# Mutating a minibinder against an archaeal DUF473 domain-containing protein

Target: MELVALTGLSRFVLEDLIKHKLRAIEIVGFRNLTGAMELREGDNVFLTHIGREEINIGTEGLIAEVIKKEHSMRKFLSHSETDEVEIETVRLRLKYLCRGRISEIERREMIRVKVLYPSLVC

Starting binder: NFLKKVDESGGRPSDEDLQTVFQELEKAVKELKKKEPNISDEEMVQFLLNAIKEITGVPESDFLKDKLSEVVKESSPMSIAIKALVALMEYLQ

Folding the sequences together gives this model.
């Protein structure tokens, strides 16, 4: 099974997701944003604290379902208040499913992984 | 204060607080680059960690340090400040 991967996430957030089974996260960084934009409600996603450049075959992570997705734009004014900066954000409400281990990695606009998906455990 | 509000909102700072943090970070970076135009990347990362702590009360962490190591490669104070803000938002989730 091929999943979008979100990398470099906080260990605290991932541990909280395991503990409570449900967690909302907000994706703001451009490294994960393209992948988050491709996700749809009902999709599974691979989550890891390991950085984008450091993930590899054998990297362990969490598999979650996207229950809800909200896209928004947030605007900020520069110190001089003459320039405006916009950032895109994607908020994902996630349901924890199981752990998985990367078996294949594709790095293009986003990171996609094939996982040893423990469907017999999930 | 900032951290208290973040805790009450479930880890999501208000747009108003983020706006303030962004502007204070940009101002701090502008002043630093004026004073020390040849500052090293490592020194800039430590500066940003200290500035975030001073502005928000958020202590330095390995998460922020790792994210900021890429942020300091930006050329303008505005680009540095917005990307530092993004790193902070990712940390506070």
């Amino acid at each position: 099974m091929e999943l979008v991967a979100l990398t470099g996430l906080s260990r605290f957030v991932l541990e909280d997701l395991i503990k409570h089974k449900l967690r909302a996260i907000e994706i703001v960084g451009f490294r994960n944003l393209t992948g988050a934009m491709e996700l749809r409600e009902g999709d599974n996603v691979f989550l890891t604290h390991i950085g984008r450049e450091e993930i590899n075959i054998g990297t362990e992570g969490l598999i979650a379902e996207v229950i809800k997705k909200e896209h928004s734009m947030r605007k900020f004014l520069s110190h001089s208040e003459t320039d405006e900066v916009e950032i895109e954000t994607v908020r994902l409400r996630l349901k924890y499913l199981c752990r998985g281990r990367i078996s294949e990695i594709e790095r293009r606009e986003m990171i996609r992984v094939k996982v040893l998906y423990p469907s017999l455990v999930c | 204060n900032f951290l208290k509000k973040v805790d009450e909102s479930g880890g999501r700072p208000s747009d108003e607080d983020l706006q303030t943090v962004f502007q204070e970070l940009e101002k701090a970076v502008k002043e630093l680059k004026k004073k020390e135009p040849n500052i090293s990347d490592e020194e800039m990362v430590q500066f940003l960690l200290n500035a975030i702590k001073e502005i928000t009360g958020v202590p330095e962490s390995d998460f922020l340090k790792d994210k900021l190591s890429e942020v300091v490669k930006e050329s303008s104070p505005m680009s540095i400040a917005i990307k530092a803000l993004v790193a902070l938002m990712e940390y506070l989730q």

All structures and binding outcomes here are computed predictions, not measurements.

## Variant 1

The starting binder is the first baseline. Its Glu26 (helix 2) touches target Ser78 and His79, and its terminal Gln93 hydrogen-bonds to the backbone of target Glu26. What does p.Glu26Ala/p.Gln93Leu do?

Prediction: Binding is far weaker, with no reliable pose. Neither new side chain can hydrogen-bond, which may explain the loss.

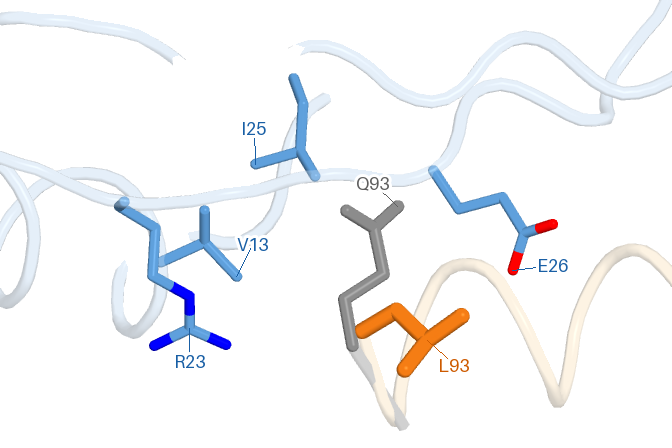
Binder p.Gln93Leu, overlaid on the baseline pose near target Ile25 and Glu26, with the old side chain gray, the new orange and target residues blue. Dashes in these pictures mark polar contacts in a single prediction; a bond that most other predictions lack is treated as absent in the text.

## Variant 2

Binder Gln19 (helix 2) hydrogen-bonds to target Leu77's backbone, and Ile82 (helix 5) meets target Val85 and Ile87. How does p.Gln19Ile/p.Glu26Thr/p.Ile82Phe/p.Gln93Phe fare?

Prediction: Affinity is much lower, and the binder's placement is uncertain. Altering three hydrogen-bonding side chains together is a plausible cause.

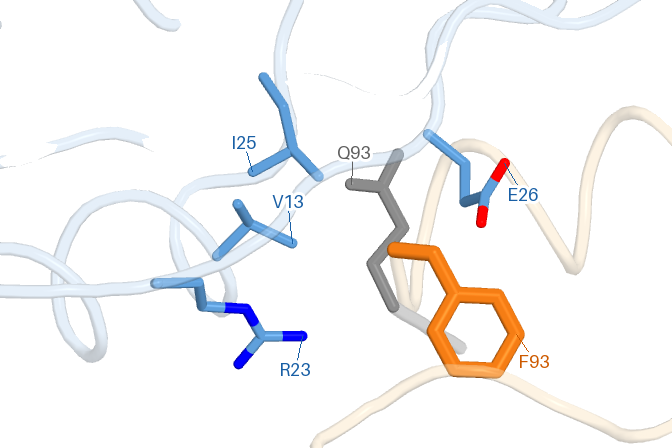
Binder p.Gln93Phe near target Ile25 and Glu26.

## Variant 3

Binder Gln23 hydrogen-bonds to the backbone of target Leu77 and Ser78, and Met78 touches target Val85. In helix 4, Asp66 lacks steady contacts and Lys67 grazes target Gly8. What follows from p.Gln23Lys/p.Asp66Arg/p.Lys67Asn/p.Met78Lys?

Prediction: Binding is stronger, making this the baseline. Binder Lys23 rests on target Leu77, Arg66 grazes target Gly8, and Lys78 adds a salt bridge to target Asp83. No single mutation can be credited.

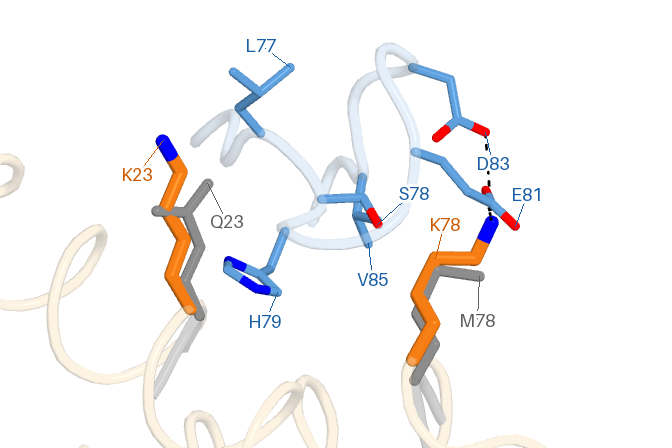
Binder p.Gln23Lys/p.Met78Lys near target Leu77, Asp83 and Val85.

## Variant 4

Binder Glu26 hydrogen-bonds to target His79's backbone, Lys30 brushes target Ser80, and Ile82 has nonpolar partners. What is expected of p.Glu26Leu/p.Lys30Arg/p.Ile82Arg?

Prediction: It is expected to hurt. Binder Arg82 reaches target Phe30 and Glu86's backbone, but Leu26 and Arg30 make no lasting contact. Binder Gln19 and Phe22 also lose packing, suggesting that helix 2 loosens.

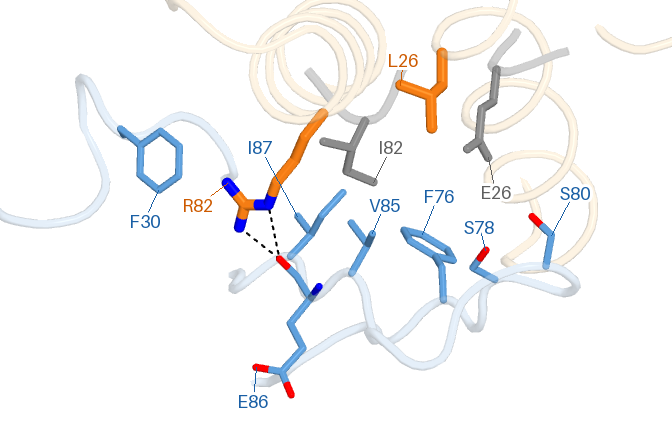
Binder p.Glu26Leu/p.Ile82Arg near target Phe30, Ser78 and Val85.

## Variant 5

Binder Phe22 (helix 2) covers target Phe76, Leu77, Ser78 and Val85, while Leu85 (helix 5) also meets target Phe76. What happens with p.Phe22Glu/p.Leu85Arg?

Prediction: The complex is greatly destabilized and has no dependable pose. Burying two charges against a largely nonpolar patch is probably costly.

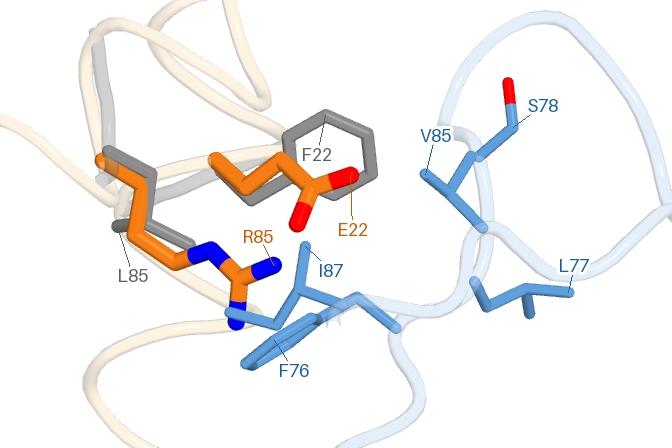
Binder p.Phe22Glu/p.Leu85Arg, overlaid on the baseline pose near target Phe76 and Val85.

## Variant 6

Next to binder Phe22, Lys23 lies against target Leu77. How does p.Phe22Met/p.Lys23Arg compare?

Prediction: Affinity is lower. Binder Arg23 meets target His79, while Met22 only skims target Phe76, Leu77 and Ser78. Flexible methionine may fill this space less well than the ring.

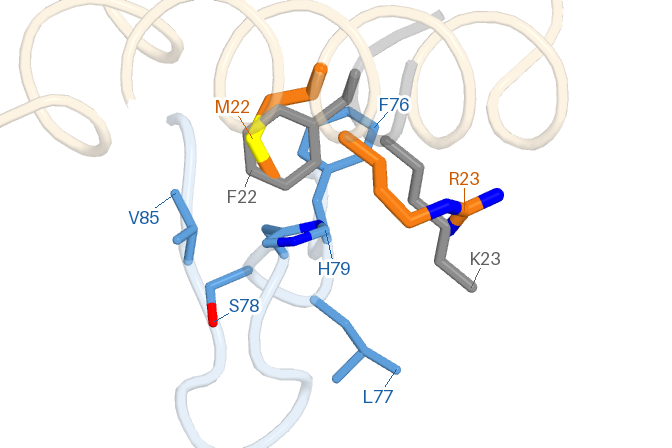
Binder p.Phe22Met/p.Lys23Arg near target Phe76, Leu77 and His79.

## Variant 7

Binder Lys30 brushes target Ser80, and Asn67 has no steady partner. What does p.Lys30Ile/p.Asn67Tyr change?

Prediction: The pair is expected to help and joins the baseline. Binder Tyr67 packs against target Arg31, Lys83 now meets target Phe30, and Ile30 grazes target His79. Wider coverage of the target's Phe30–Arg31 loop may contribute.

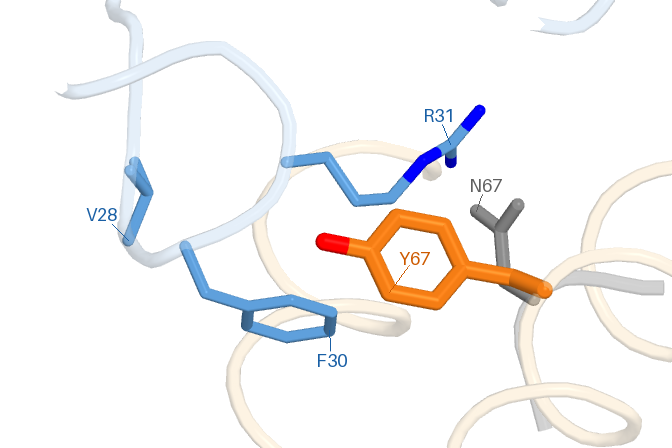
Binder p.Asn67Tyr near target Phe30 and Arg31.

## Variant 8

Binder Tyr67 and Lys83 (helix 5) touch target Arg31 and Phe30, respectively. What about p.Tyr67Lys/p.Lys83Gln?

Prediction: The pair is harmless but brings no gain, so the baseline stays. Binder Lys67 hydrogen-bonds to target Gly8's backbone, perhaps offsetting lost packing, while Gln83 just reaches target Phe30.

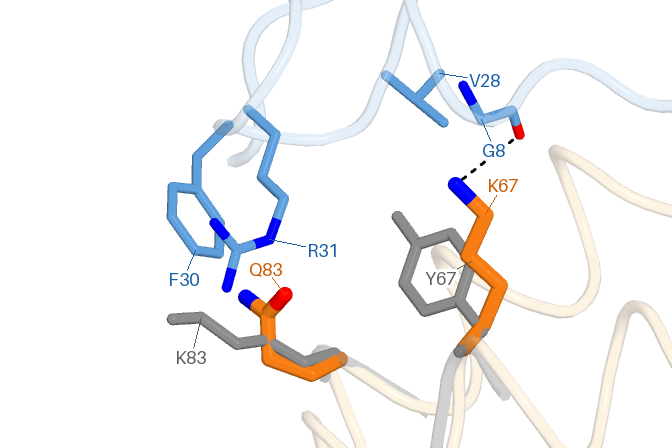
Binder p.Tyr67Lys/p.Lys83Gln near target Gly8, Phe30 and Arg31.

## Variant 9

Binder Gln19 touches target Phe76 and hydrogen-bonds to Leu77, while binder Tyr67 leans on target Arg31. How does p.Gln19Met/p.Tyr67Val do?

Prediction: It is very harmful, leaving the pose unresolved. Since tyrosine proved replaceable in variant 8, suspicion falls on the lost Gln19 hydrogen bond, though valine may also be too short.

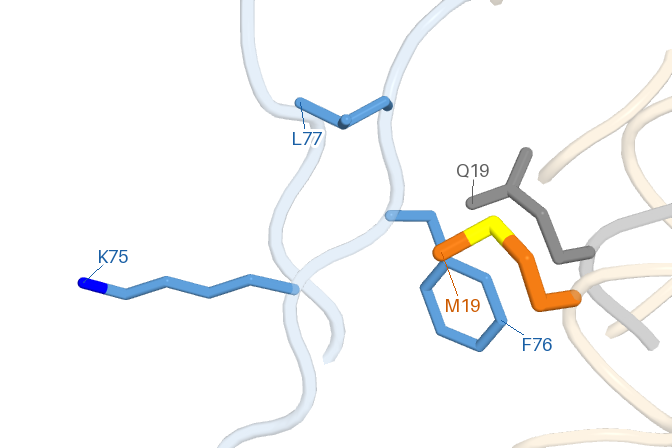
Binder p.Gln19Met near target Phe76 and Leu77.

## Variant 10

Binder Glu26 engages target Ser78 and His79, and Met89 (helix 5) lies against target Val28 and Arg74. What results from p.Glu26Leu/p.Met89Gln?

Prediction: Binding is much weaker. Binder Gln89 hydrogen-bonds to target Arg74, but Leu26 keeps only target Ser78, and binder Phe22 and Lys27 lose contacts. The new bond apparently cannot repay a looser helix 2.

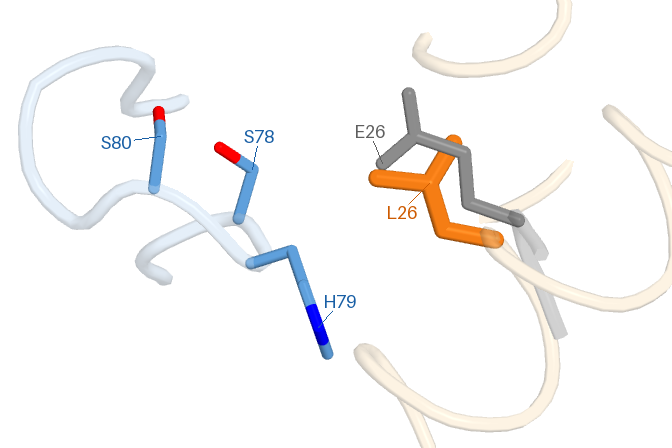
Binder p.Glu26Leu near target Ser78 and His79.

## Variant 11

Binder Glu26 and Ile30 adjoin target His79. In helix 4, Phe63 touches target Ser10 and Glu70 pairs with target Arg31. What is the effect of p.Glu26Gln/p.Ile30Gln/p.Phe63Trp/p.Glu70Leu?

Prediction: The mutations destabilize the complex. Binder Gln26 keeps the backbone hydrogen bond, Trp63 bonds to target Gly8, and Leu70 trades its salt bridge for packing on target Phe30. Losing two negative charges may matter, but the contacts give no clear answer.

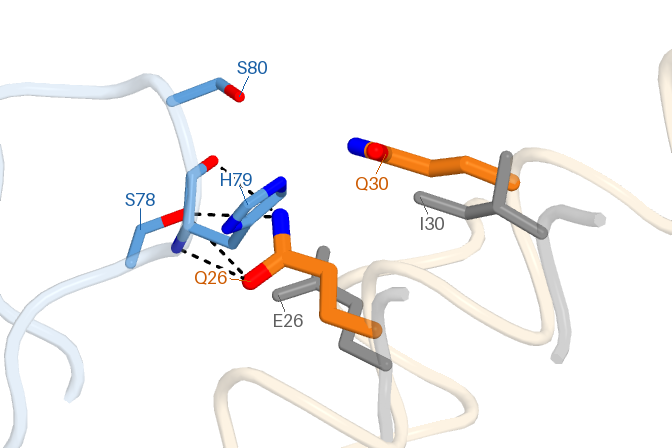
Binder p.Glu26Gln/p.Ile30Gln near target Ser78, His79 and Ser80.

## Variant 12

Binder Phe22 and Glu26 line target residues 76–79, Glu90 grazes target Val28 and Arg31, and Gln93 hydrogen-bonds to target Arg23 and Glu26. How does p.Phe22Met/p.Glu26Leu/p.Glu90Ala/p.Gln93Glu fare?

Prediction: Affinity is far lower, without a trustworthy pose. Besides the helix 2 changes, binder Glu93 could repel target Glu26.

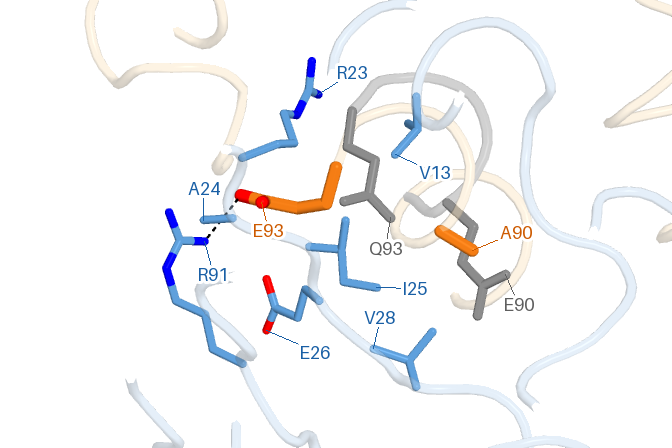
Binder p.Glu90Ala/p.Gln93Glu near target Arg23, Glu26 and Val28.

## Variant 13

Binder Phe22 and Leu85 share target Phe76, while Val71 (helix 4) has no steady contact. What does p.Phe22Ile/p.Val71Leu/p.Leu85Phe do?

Prediction: Binding is weaker. Binder Phe85 gains target Ile87, but Ile22 loses target Leu77 and Ser78, and Leu71 finds no partner. Binder Lys78 and Ile82 also lose packing, so the ring at 85 may displace helix 5.

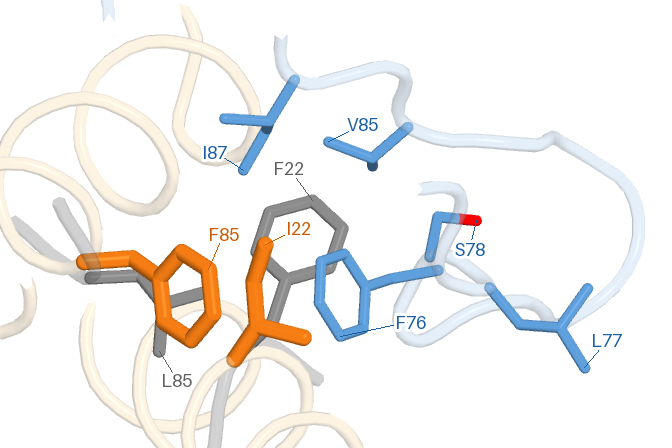
Binder p.Phe22Ile/p.Leu85Phe near target Phe76, Val85 and Ile87.

## Variant 14

Binder Ile82 and Leu85 face target Val85, Ile87 and Phe76. What follows from p.Ile82Tyr/p.Leu85Ala?

Prediction: It is expected to hurt badly, and no convincing pose emerges. Tyrosine may crowd one site while alanine leaves a gap at the other.

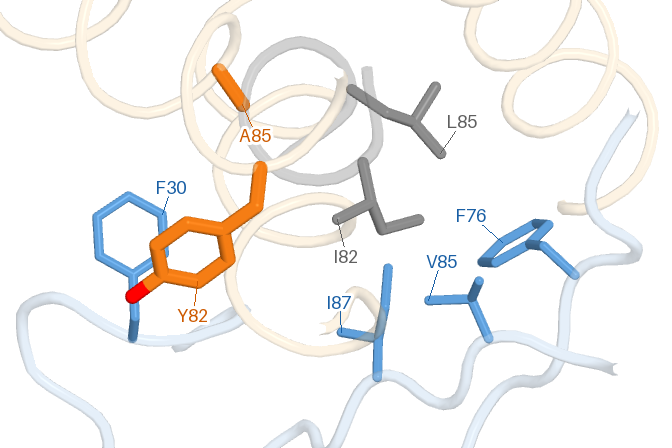
Binder p.Ile82Tyr/p.Leu85Ala, overlaid on the baseline pose near target Phe76, Val85 and Ile87.

## Variant 15

Binder Phe22 and Glu26 together span target Phe76 to His79. How does p.Phe22Met/p.Glu26Met compare?

Prediction: Affinity is much lower. Both methionines still touch the target, but the hydrogen bond to target His79 disappears, as do contacts from binder Lys27, Phe63 and Glu70. That bond may help position the whole binder.

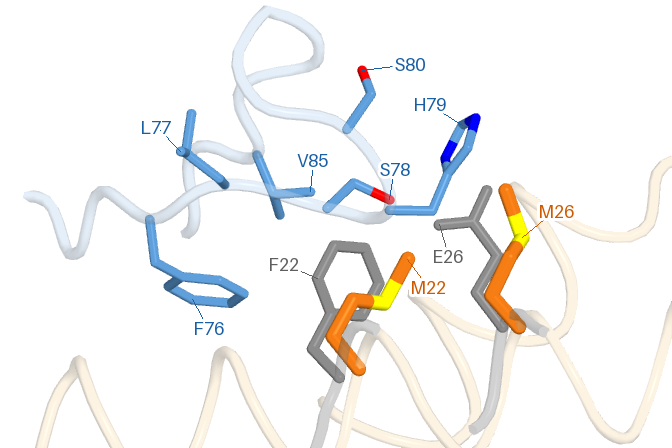
Binder p.Phe22Met/p.Glu26Met near target Phe76, Ser78 and His79.

## Variant 16

Binder Glu36 sits in a loop without steady target contact, Ile82 meets target Val85 and Ile87, and Lys83 meets target Phe30. What is expected of p.Glu36Lys/p.Ile82Val/p.Lys83Val?

Prediction: The complex is stabilized, and this becomes the baseline. Both valines and binder Val71 touch target Phe30, binder Tyr67 hydrogen-bonds to target Val28's backbone, and Lys36 stays unengaged. Smaller side chains may allow a closer fit.

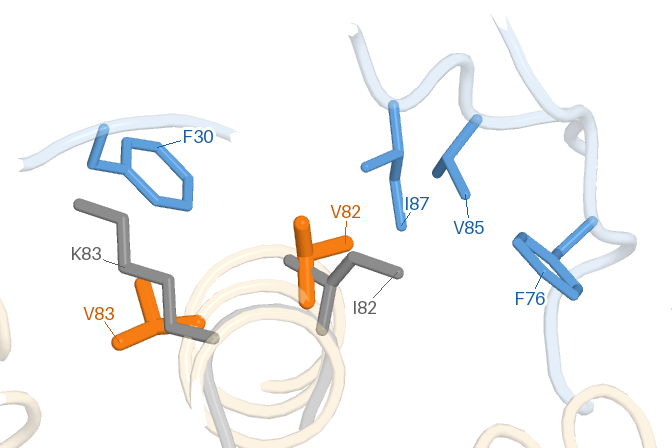
Binder p.Ile82Val/p.Lys83Val near target Phe30, Val85 and Ile87.

## Variant 17

In helix 5, binder Lys78 forms a salt bridge with target Asp83, and Val86 contacts target Val28, Phe30 and Ile87. What happens with p.Lys78Glu/p.Val86Ala?

Prediction: Binding is stronger, so both mutations enter the baseline. Binder Ala86 keeps those partners, while Leu85 gains target Ile87 and Met89 gains target Phe76. Closer packing may outweigh placing binder Glu78 beside the like-charged target Asp83; the salt bridge appears dispensable.

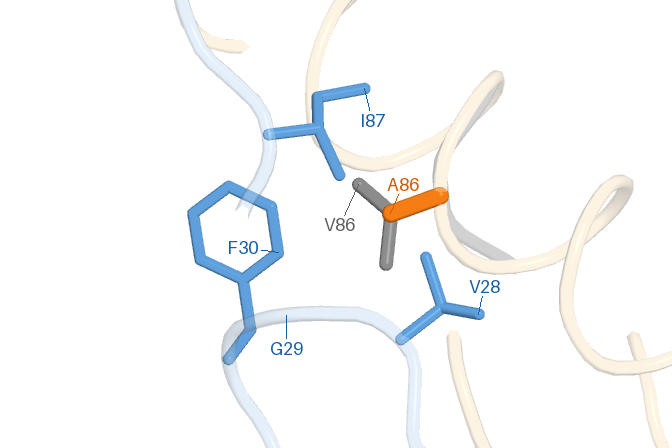
Binder p.Val86Ala near target Val28, Phe30 and Ile87.

## Variant 18

Binder Leu18 (helix 2) and Phe22 share target Phe76, and Val71 touches target Phe30 and Arg31. What about p.Leu18Phe/p.Phe22Ile/p.Val71Glu?

Prediction: The set is harmless, with similar affinity, and the baseline stays. Binder Phe18 and Ile22 touch only target Phe76. Binder Glu71 takes over Glu70's salt bridge to target Arg52 and hydrogen-bonds to target Arg31's backbone, possibly balancing lost packing.

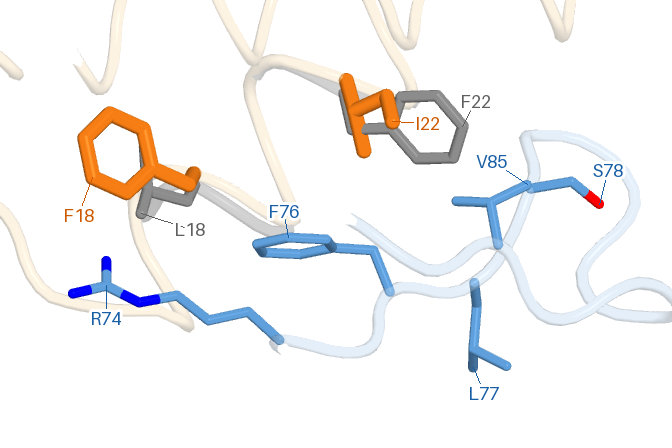
Binder p.Leu18Phe/p.Phe22Ile near target Phe76 and Leu77.

## Variant 19

Binder Val82 nestles among target Phe30, Val85 and Ile87, while Glu90 hydrogen-bonds to target Val28 and pairs with target Arg31. What does p.Val82Gln/p.Glu90Arg do?

Prediction: It is highly harmful, with no reliable pose. Glutamine likely suits the nonpolar site poorly, and binder Arg90 could repel target Arg31.

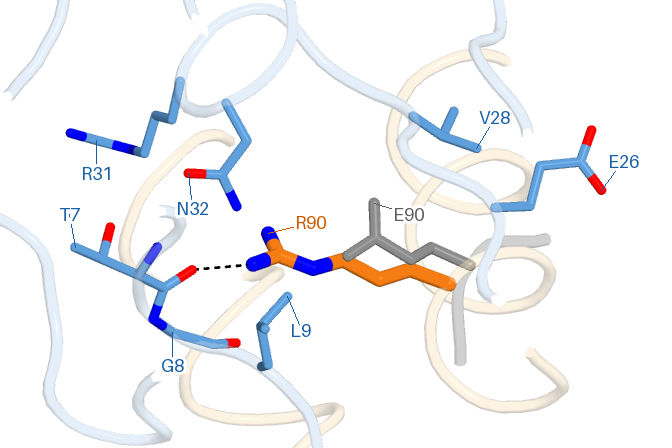
Binder p.Glu90Arg near target Val28 and Arg31.

## What the target wants

The best design is variant 17, which also carries the mutations of variants 3, 7 and 16. Its predicted binding is far stronger than the starting binder's.

Final binder: NFLKKVDESGGRPSDEDLQTVFKELEKAVIELKKKKPNISDEEMVQFLLNAIKEITGVPESDFLKRYLSEVVKESSPESIAVVALAALMEYLQ

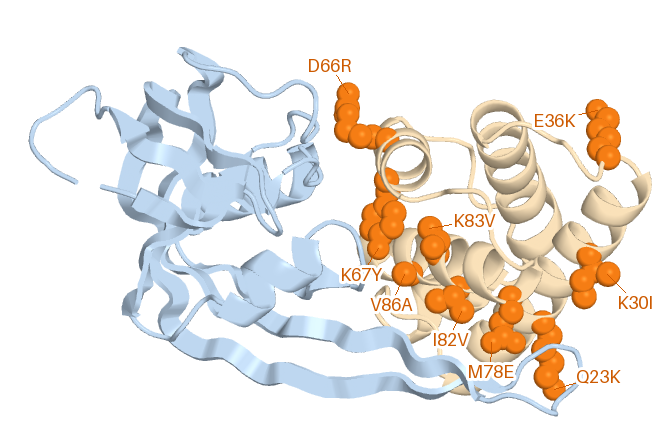
The final complex, with the target pale blue, the binder pale orange and side chains that differ from the start as orange spheres.

The predictions favor a nonpolar core around target Phe76, Val85, Ile87, Val28 and Phe30. The binder supplies Leu18, Phe22, Leu85 and Met89, with compact Val82, Val83 and Ala86 for a close fit. Isoleucine at 22 is tolerated in one combination.

Around this core, they favor binder Gln19, Glu26 and Gln93, which hydrogen-bond to the target backbone. Every variant replacing one of these has lower predicted affinity, although mutations always come in groups, so individual roles remain inferences. Binder Asp15, Glu70 and Glu90 pair with target Arg74, Arg52 and Arg31, and binder Lys23 and Arg66 with target Glu81 and Glu54. Binder Tyr67 covers the target's Phe30–Arg31 loop, while position 78 accepts either charge.

The predictions argue against charge at binder positions 22 and 85, aromatic or polar residues at 82, resizing Leu85, reversing Glu90's charge, and trading the backbone-binding side chains for nonpolar ones.